# Shaping a minibinder for an N-acetyltransferase domain

The target was an N-acetyltransferase domain-containing protein from Desulfovibrionaceae.

Target sequence: MRLVPFEPAHLERLELREFDRLGVVGLGDGRDLGRLAEFYARSGPAFTVLVRGCVAACAGVAVQPGATGNAWMFSGTLIGEQPVAVARAIRRGLEDIECEHGLTRIQTTAHHSLDLPPRWYAFLGFSREGLLRRLVGDDDYYLYARVR

Starting minibinder: SESAAERFRRAARGEASREEIAEDIAALEELIVRQLERQGRELDEEVVERALERIEERHPDPEVAEPFFSLRFALLEGFNPIKAVEDLRELLQ

The predicted pose of the binder on its target:
């Protein structure tokens, strides 16, 4: 298991496998991963987790003014090959970004109907702050944050 | 800086700590195997969580406690528990 800098092509490789989305907002069809990957690559620091040389997850923080970041993540089935190492690496990568960029708040969103994100968010140090009604069309999202 | 006696004591403490960590991992693996056999391949999340909390309390060094905390997450997320314990064992070598 290794961490490397994120590149847009990494998200396209991950699309060939089952994956989860965290913090993806405002992308109605979600099917254009190329444009999404380019946006994330230019919006702030990001990393890719490799398991046996293959892309297992991509994560990062889109930085905005005021020392606030918007966290995002995509994960695939390869995380199950080294689940402890991958989970630890993602958590440490997020903490390193927080430190290096002087962030005092990192926030993320999840569609209200998703059951998986709460445990990931808690593990990553996030707490639920509220429900964002109709954040994307008629879709409601939960807001999560970690604050220093 | 550090004397020869202090280096010896630190090395001896390090060896004992590794042995304690290996024993904690083995006991946890045995607990998991018993639950999988008894519970029809499901883990009792409360029992596993309490066992990990006690291990984390025994090992306050973040370099030891943090891997156990990460294992807790992997088990609760339903990853293969035997693979997760093997991954932890490799990380703490």
């Amino acid at each position: 298991m290794r961490l490397v800098p994120f590149e847009p092509a990494h998200l396209e490789r991950l699309e060939l496998r089952e994956f989860d989305r965290l913090g993806v907002v405002g992308l109605g069809d979600g099917r254009d991963l190329g444009r999404l990957a380019e946006f994330y690559a230019r919006s702030g620091p990001a990393f890719t987790v490799l398991v046996r040389g293959c892309v297992a997850a991509c994560a990062g923080v889109a930085v905005q003014p005021g020392a606030t970041g918007n966290a995002w993540m995509f994960s695939g089935t390869l995380i199950g090959e080294q689940p402890v190492a991958v989970a630890r690496a993602i958590r440490r990568g997020l903490e390193d970004i927080e430190c290096e960029h002087g962030l005092t708040r990192i926030q993320t969103t999840a569609h209200h109907s998703l059951d998986l994100p709460p445990r990931w968010y808690a593990f990553l140090g996030f707490s639920r702050e509220g429900l964002l009604r109709r954040l994307v069309g008629d879709d409601d999202y939960y807001l999560y944050a970690r604050v220093r | 800086s550090e004397s020869a006696a202090e280096r010896f004591r630190r090395a001896a403490r390090g060896e004992a700590s590794r042995e304690e960590i290996a024993e904690d991992i083995a006991a946890l693996e045995e607990l998991i195997v018993r639950q999988l056999e008894r519970q029809g391949r499901e883990l009792d999340e409360e029992v596993v969580e309490r066992a990990l909390e006690r291990i984390e309390e025994r090992h306050p060094d973040p370099e030891v406690a943090e891997p156990f905390f990460s294992l807790r997450f992997a088990l609760l997320e339903g990853f293969n528990p035997i693979k997760a314990v093997e991954d932890l064992r490799e990380l703490l070598q």

All structures and binding outcomes here were predicted by computation rather than measured.

## Helix 3 and the target's arginines

Round 1 gave the binder valine in place of Glu66 and glutamate in place of Lys83. The predicted interaction suffered greatly. Glu66, on helix 3, had formed salt bridges with the target's Arg88 and Arg92, and Lys83, on helix 4, with its Glu81. The variant could not be placed reliably, plausibly because one charge was removed and the other reversed. The starting design remained the current lead.

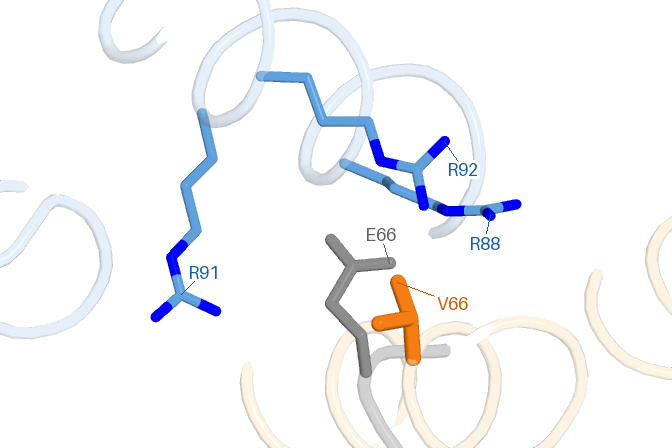
Valine (orange) in place of Glu66 (gray), overlaid on the earlier pose, with target Arg88, Arg91 and Arg92 (blue). In every panel, a dashed line is a polar contact in that particular model; the text follows the consensus of the predictions, so the two can differ.

Round 2 put alanine in place of Ser70 and asparagine in place of Leu76, both on helix 3. The expected effect on affinity was beneficial. Ala70 still lay against target Phe123 and now met Arg88 too. Asn76 kept a backbone hydrogen bond to target Arg119 but stopped packing against it, and binder Glu45 lost its salt bridge to that arginine. Alanine may suit a helix at a partly nonpolar site, although neither change was isolated. Both were carried forward.

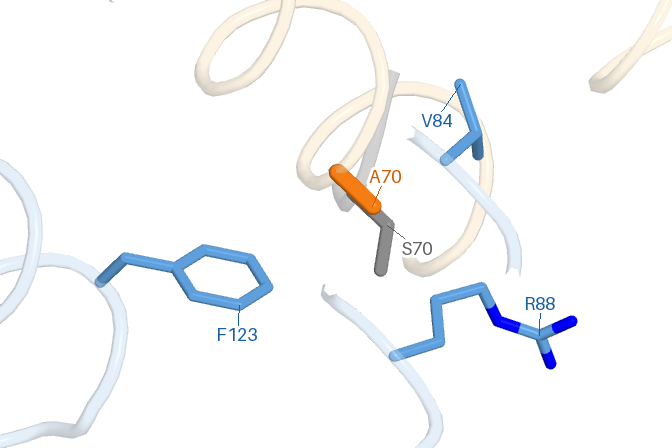
Alanine in place of Ser70, with target Val84, Arg88 and Phe123.

Round 3 put glutamate in place of Arg34 and serine in place of Pro67. The modelled grip was far tighter than before. Position 34, on helix 1, made no lasting target contact either way. On helix 3, Ser67 hydrogen-bonded to target Arg88, where proline had only packed, while binder Glu66 lost its bridge to Arg88. Removing proline may also have steadied the helix, but the credit belongs to the pair, and both joined the current lead.

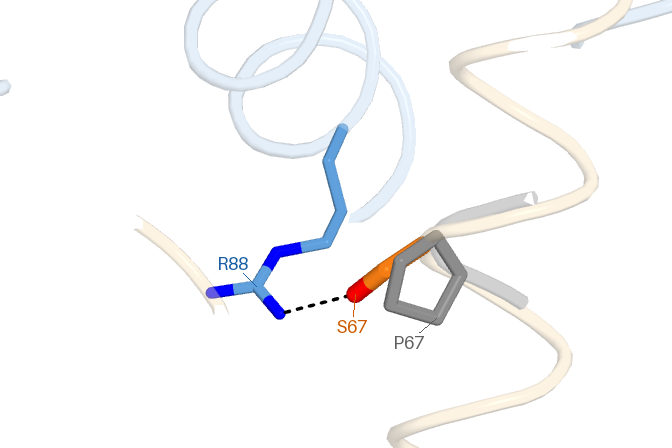
Serine in place of Pro67, with target Arg88.

## Around the target's Pro83 and Val84

Round 4 put glycine in place of Leu71 and tyrosine in place of Phe79. The predicted interaction suffered badly, and no dependable complex emerged. Leu71, on helix 3, had covered target Val84, while the loop residue Phe79 had rested on target Ile79, Gly80 and Pro83. Glycine removes a nonpolar side chain and tyrosine adds a polar hydroxyl, so either could have spoiled this patch. Neither was kept.

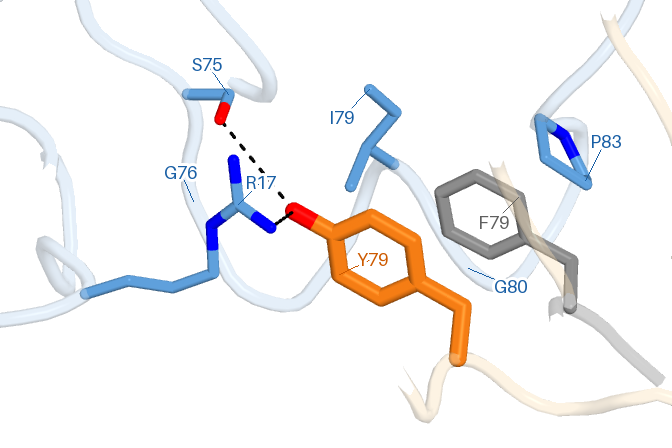
Tyrosine in place of Phe79, with target Ile79, Gly80 and Pro83.

Round 5 put alanine in place of Glu77 and asparagine in place of Ala84. The computed effect on affinity was strongly detrimental, and the pair was dropped. Glu77, on helix 3, had formed a salt bridge with target Arg119, and Ala84, on helix 4, had just grazed target Pro83 and Val84. With the variant's position uncertain, a lost bridge and polar crowding were only possible explanations.

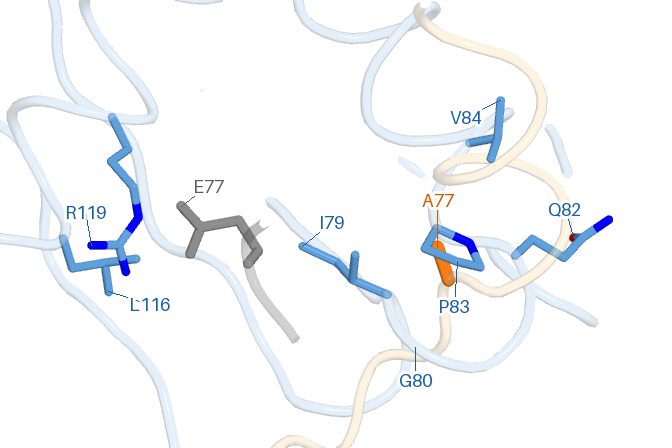
Alanine in place of Glu77, overlaid on the earlier pose, with target Pro83, Leu116 and Arg119.

Round 6 combined glycine in place of Leu71 with arginine in place of Asp87. The predicted grip was far looser, with no clear binding mode, so the current lead stood. Asp87, on helix 4, had hydrogen-bonded to the backbone of target Val84 and Ala85. A short carboxylate suits backbone amides, and arginine probably could not imitate it. Leu71's side chain was missing as well.

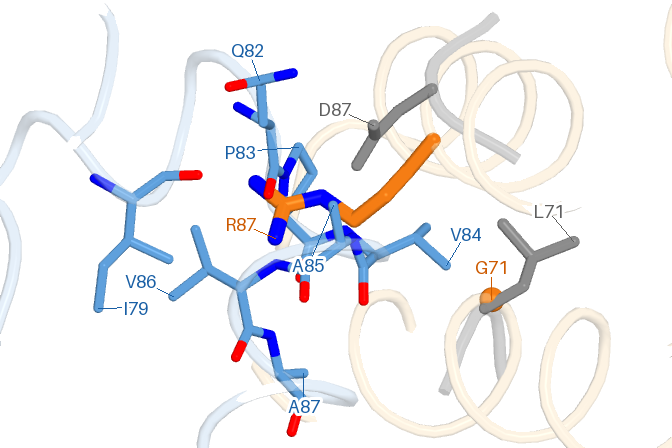
Arginine in place of Asp87 and glycine in place of Leu71, overlaid on the earlier pose, with target Pro83, Val84 and Ala85.

Round 7 put aspartate in place of Glu66 and valine in place of Ala84. The modelled interaction was essentially unaffected. Asp66 kept the bridge to target Arg92 and added one to Arg91. The new valine packed against the target's Val84, while binder Leu88 lost its contact there. Preserving each position's chemistry seemed tolerable, but neither change was adopted.

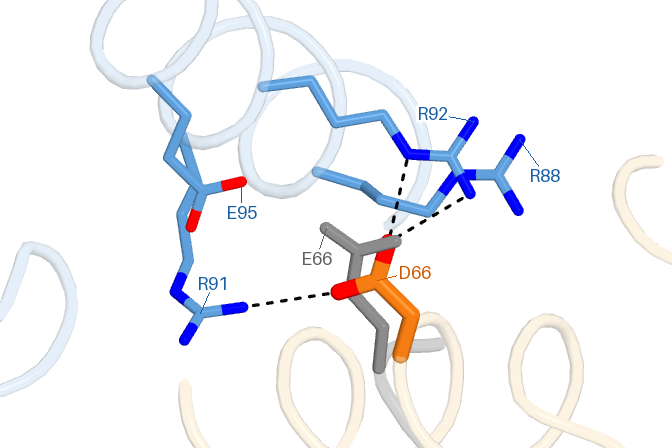
Aspartate in place of Glu66, with target Arg88, Arg91, Arg92 and Glu95.

Round 8 put isoleucine in place of Glu77 and leucine in place of Asp87. The expected effect on affinity was severely detrimental, and both were discarded. No trustworthy arrangement was found, perhaps because hydrocarbon side chains could supply neither Glu77's bridge to target Arg119 nor Asp87's hydrogen bonds to the target backbone.

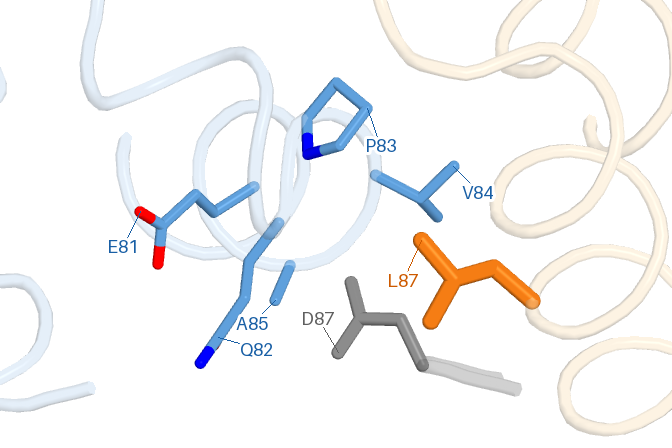
Leucine in place of Asp87, with target Gln82, Val84 and Ala85.

Round 9 put valine in place of Ala70 and proline in place of Asp87. The computed grip was much looser, with the binder's placement unresolved. Valine may have crowded the spot where Ala70 met target Arg88 and Phe123. Proline lacks aspartate's side-chain oxygens and could have bent helix 4. The current lead stayed.

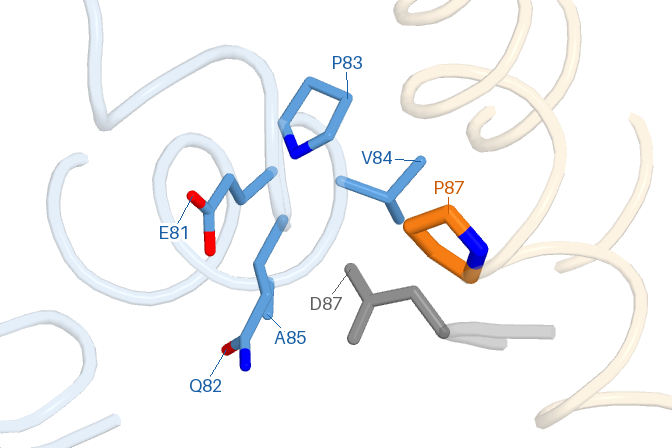
Proline in place of Asp87, with target Gln82, Val84 and Ala85.

Round 10 put aspartate in place of Ala74 and serine in place of Glu77. The predicted interaction suffered heavily, leaving no credible complex, and neither change was kept. Ala74, on helix 3, had sat against target Pro83, where burying a charge would probably be costly. Serine also could not form the salt bridge to target Arg119.

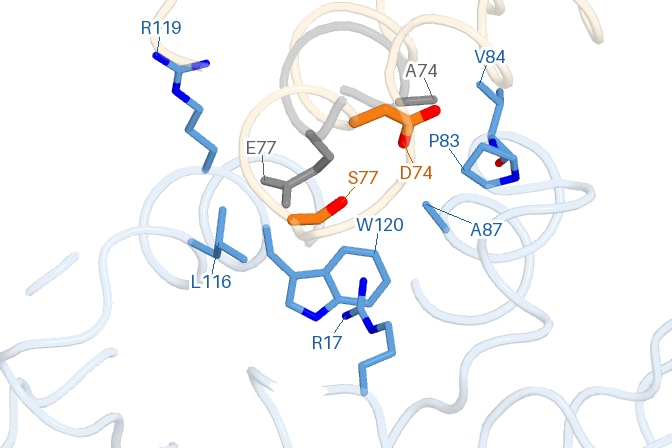
Aspartate in place of Ala74 and serine in place of Glu77, with target Pro83, Arg119 and Trp120.

## The outer surface and the polar contacts

Round 11 put glutamate in place of Ser3 and aspartate in place of Asn80. The modelled effect on affinity was beneficial, and both entered the current lead. Neither position, one on helix 1 and one in a loop, touched the target consistently before or after, so the contacts did not explain the gain. Extra negative charge might have complemented the arginine-rich site from a distance.

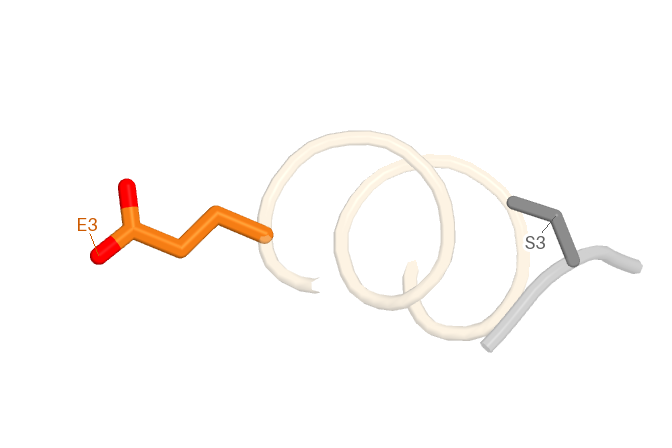
Glutamate in place of Ser3, with the old binder overlaid on the new pose and no target residue near enough to draw.

Round 12 put tyrosine in place of Glu66 and serine in place of Asp87. The predicted grip was far looser, and the pair was set aside. Tyr66 lay along target Arg91 and Arg92 and hydrogen-bonded to Glu95, but the salt bridge to Arg92 was gone. Ser87 kept the bonds to the target backbone but no longer packed against target Pro83 or Ala85. Hydrogen bonding apparently could not compensate for losing both acids.

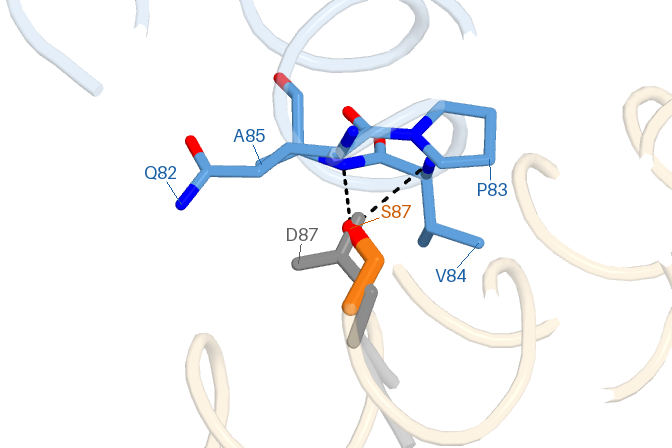
Serine in place of Asp87, with target Gln82, Pro83, Val84 and Ala85.

## The aromatic contacts and their neighbors

Round 13 put lysine in place of Phe69 and aspartate in place of Asn76. The computed interaction suffered, so neither was retained. Phe69, on helix 3, had leaned on target Arg91 and Phe123. Lysine still reached Phe123 but brought a positive charge near Arg91, a likely source of repulsion. Asp76 touched target Arg119 without forming a salt bridge, and the backbone hydrogen bond disappeared.

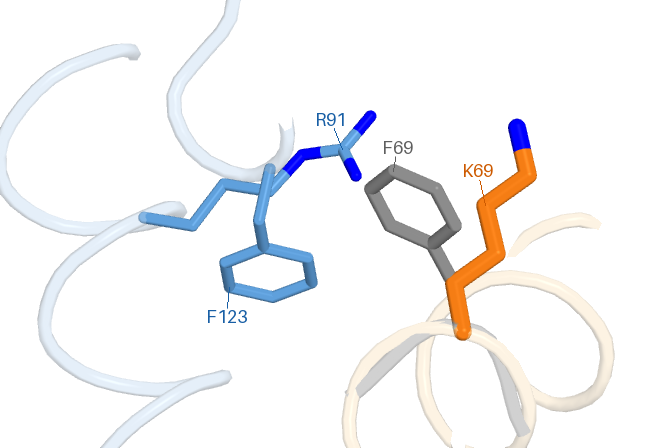
Lysine in place of Phe69, with target Arg91 and Phe123.

Round 14 put leucine in place of both Glu63 and Phe79. The expected effect on affinity was strongly detrimental. On helix 3, Leu63 only brushed target Arg88, which glutamate had bridged. Binder Ser67 also lost its hydrogen bond to that arginine, although Glu66 regained a bridge to it. Leu79 held target Ile79 and Pro83 but missed Gly80. Poorer polar pairing and reduced coverage may both have mattered, and the current lead stood.

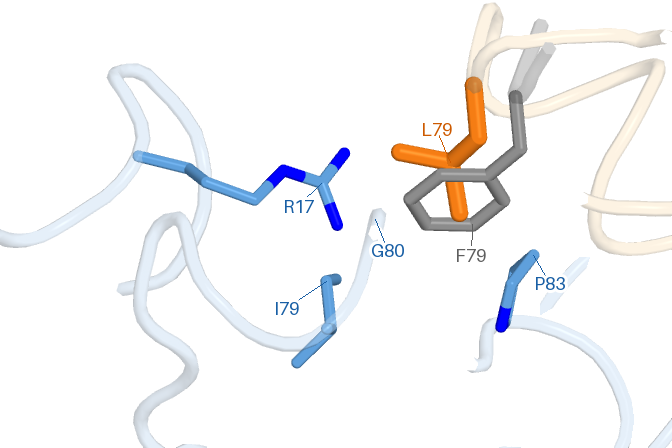
Leucine in place of Phe79, with target Ile79, Gly80 and Pro83.

Round 15 paired isoleucine in place of Glu77 with leucine in place of Phe79. The modelled grip was looser than before. Ile77 traded a salt bridge for packing against target Leu116, Arg119 and Trp120. Leu79 again missed target Gly80, and binder Ala74 lost touch with target Pro83. The new nonpolar contacts seemingly did not repay these losses, and both changes were dropped.

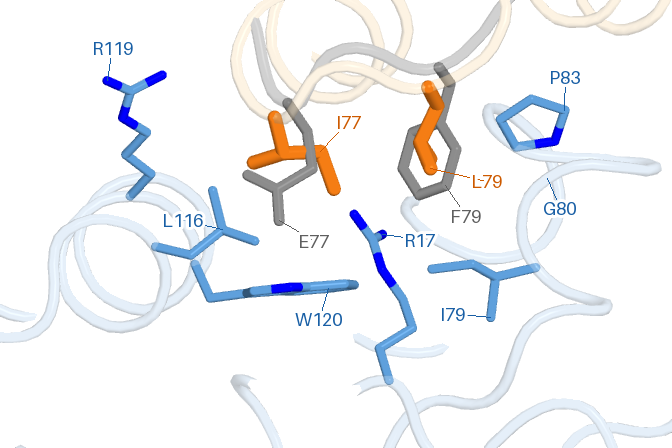
Leucine in place of Phe79 and isoleucine in place of Glu77, with target Ile79, Pro83, Leu116, Arg119 and Trp120.

## Beside the target's Arg88

Round 16 put asparagine in place of Glu63 and tyrosine in place of Lys83. The predicted interaction suffered, and neither was kept. Asn63 replaced a salt bridge with hydrogen bonds to target Arg88 and Arg92. Tyr83 gave up the bridge to target Glu81 and merely skimmed Gly80. Together, these neutral residues appeared to be poorer partners than charged ones.

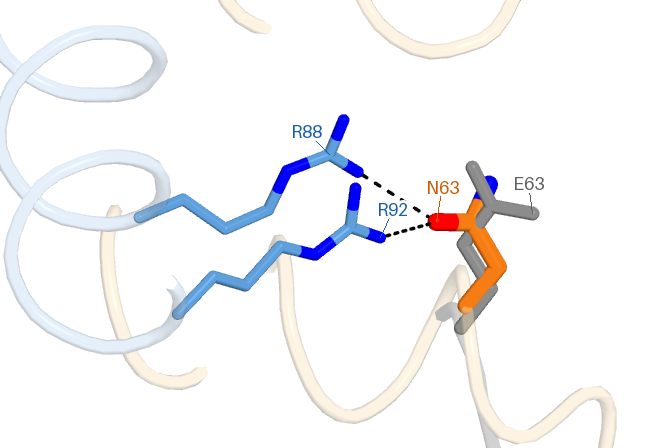
Asparagine in place of Glu63, with target Arg88 and Arg92.

Round 17 put leucine in place of both Ser67 and Asn76. No appreciable effect on affinity was expected. Leu67 packed against target Arg88 instead of hydrogen-bonding to it, and binder Glu66 regained its bridge there. Leu76 kept the backbone bond to target Arg119 and added packing. Gains and losses may have balanced, and the current lead was unchanged.

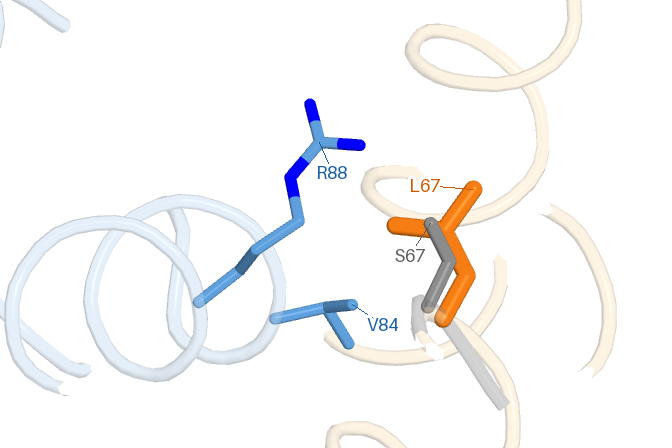
Leucine in place of Ser67, with target Val84 and Arg88.

## The whole interface

The best design came from round 11 and was predicted to bind far better than the start, with a confidently modelled interface. It carried the new residues Glu3, Glu34, Ser67, Ala70, Asn76 and Asp80.

Final sequence: SEEAAERFRRAARGEASREEIAEDIAALEELIVEQLERQGRELDEEVVERALERIEERHPDPEVAESFFALRFALNEGFDPIKAVEDLRELLQ

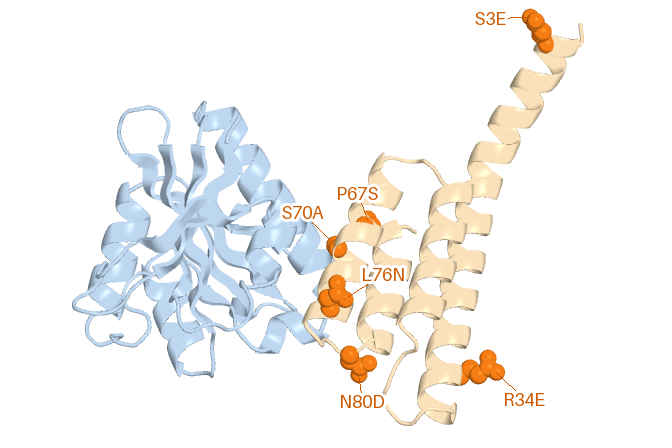
The final complex, with the target pale blue, the binder pale orange and the changed side chains as orange spheres.

The predictions favored a nonpolar center, with binder Leu71 on target Val84, a small Ala74 on target Pro83, and Phe79 across target Ile79, Gly80 and Pro83. Binder Phe69, Ala70 and Phe73 met target Phe123, and Leu91 covered target Val84 and Ala85, although Phe73 and Leu91 were never varied.

Around that center, they favored acids at binder positions 63, 66 and 77 facing target Arg88, Arg92 and Arg119, Lys83 facing target Glu81, and Asp87 bonding to the backbone of target Val84 and Ala85. Positions 67 and 76 accepted either small polar residues or a pair of leucines.

They disfavored removing those charges, stripping the center or making it polar, and placing a positive charge beside target Arg91. Because changes always came in pairs, each single-position preference remains an inference.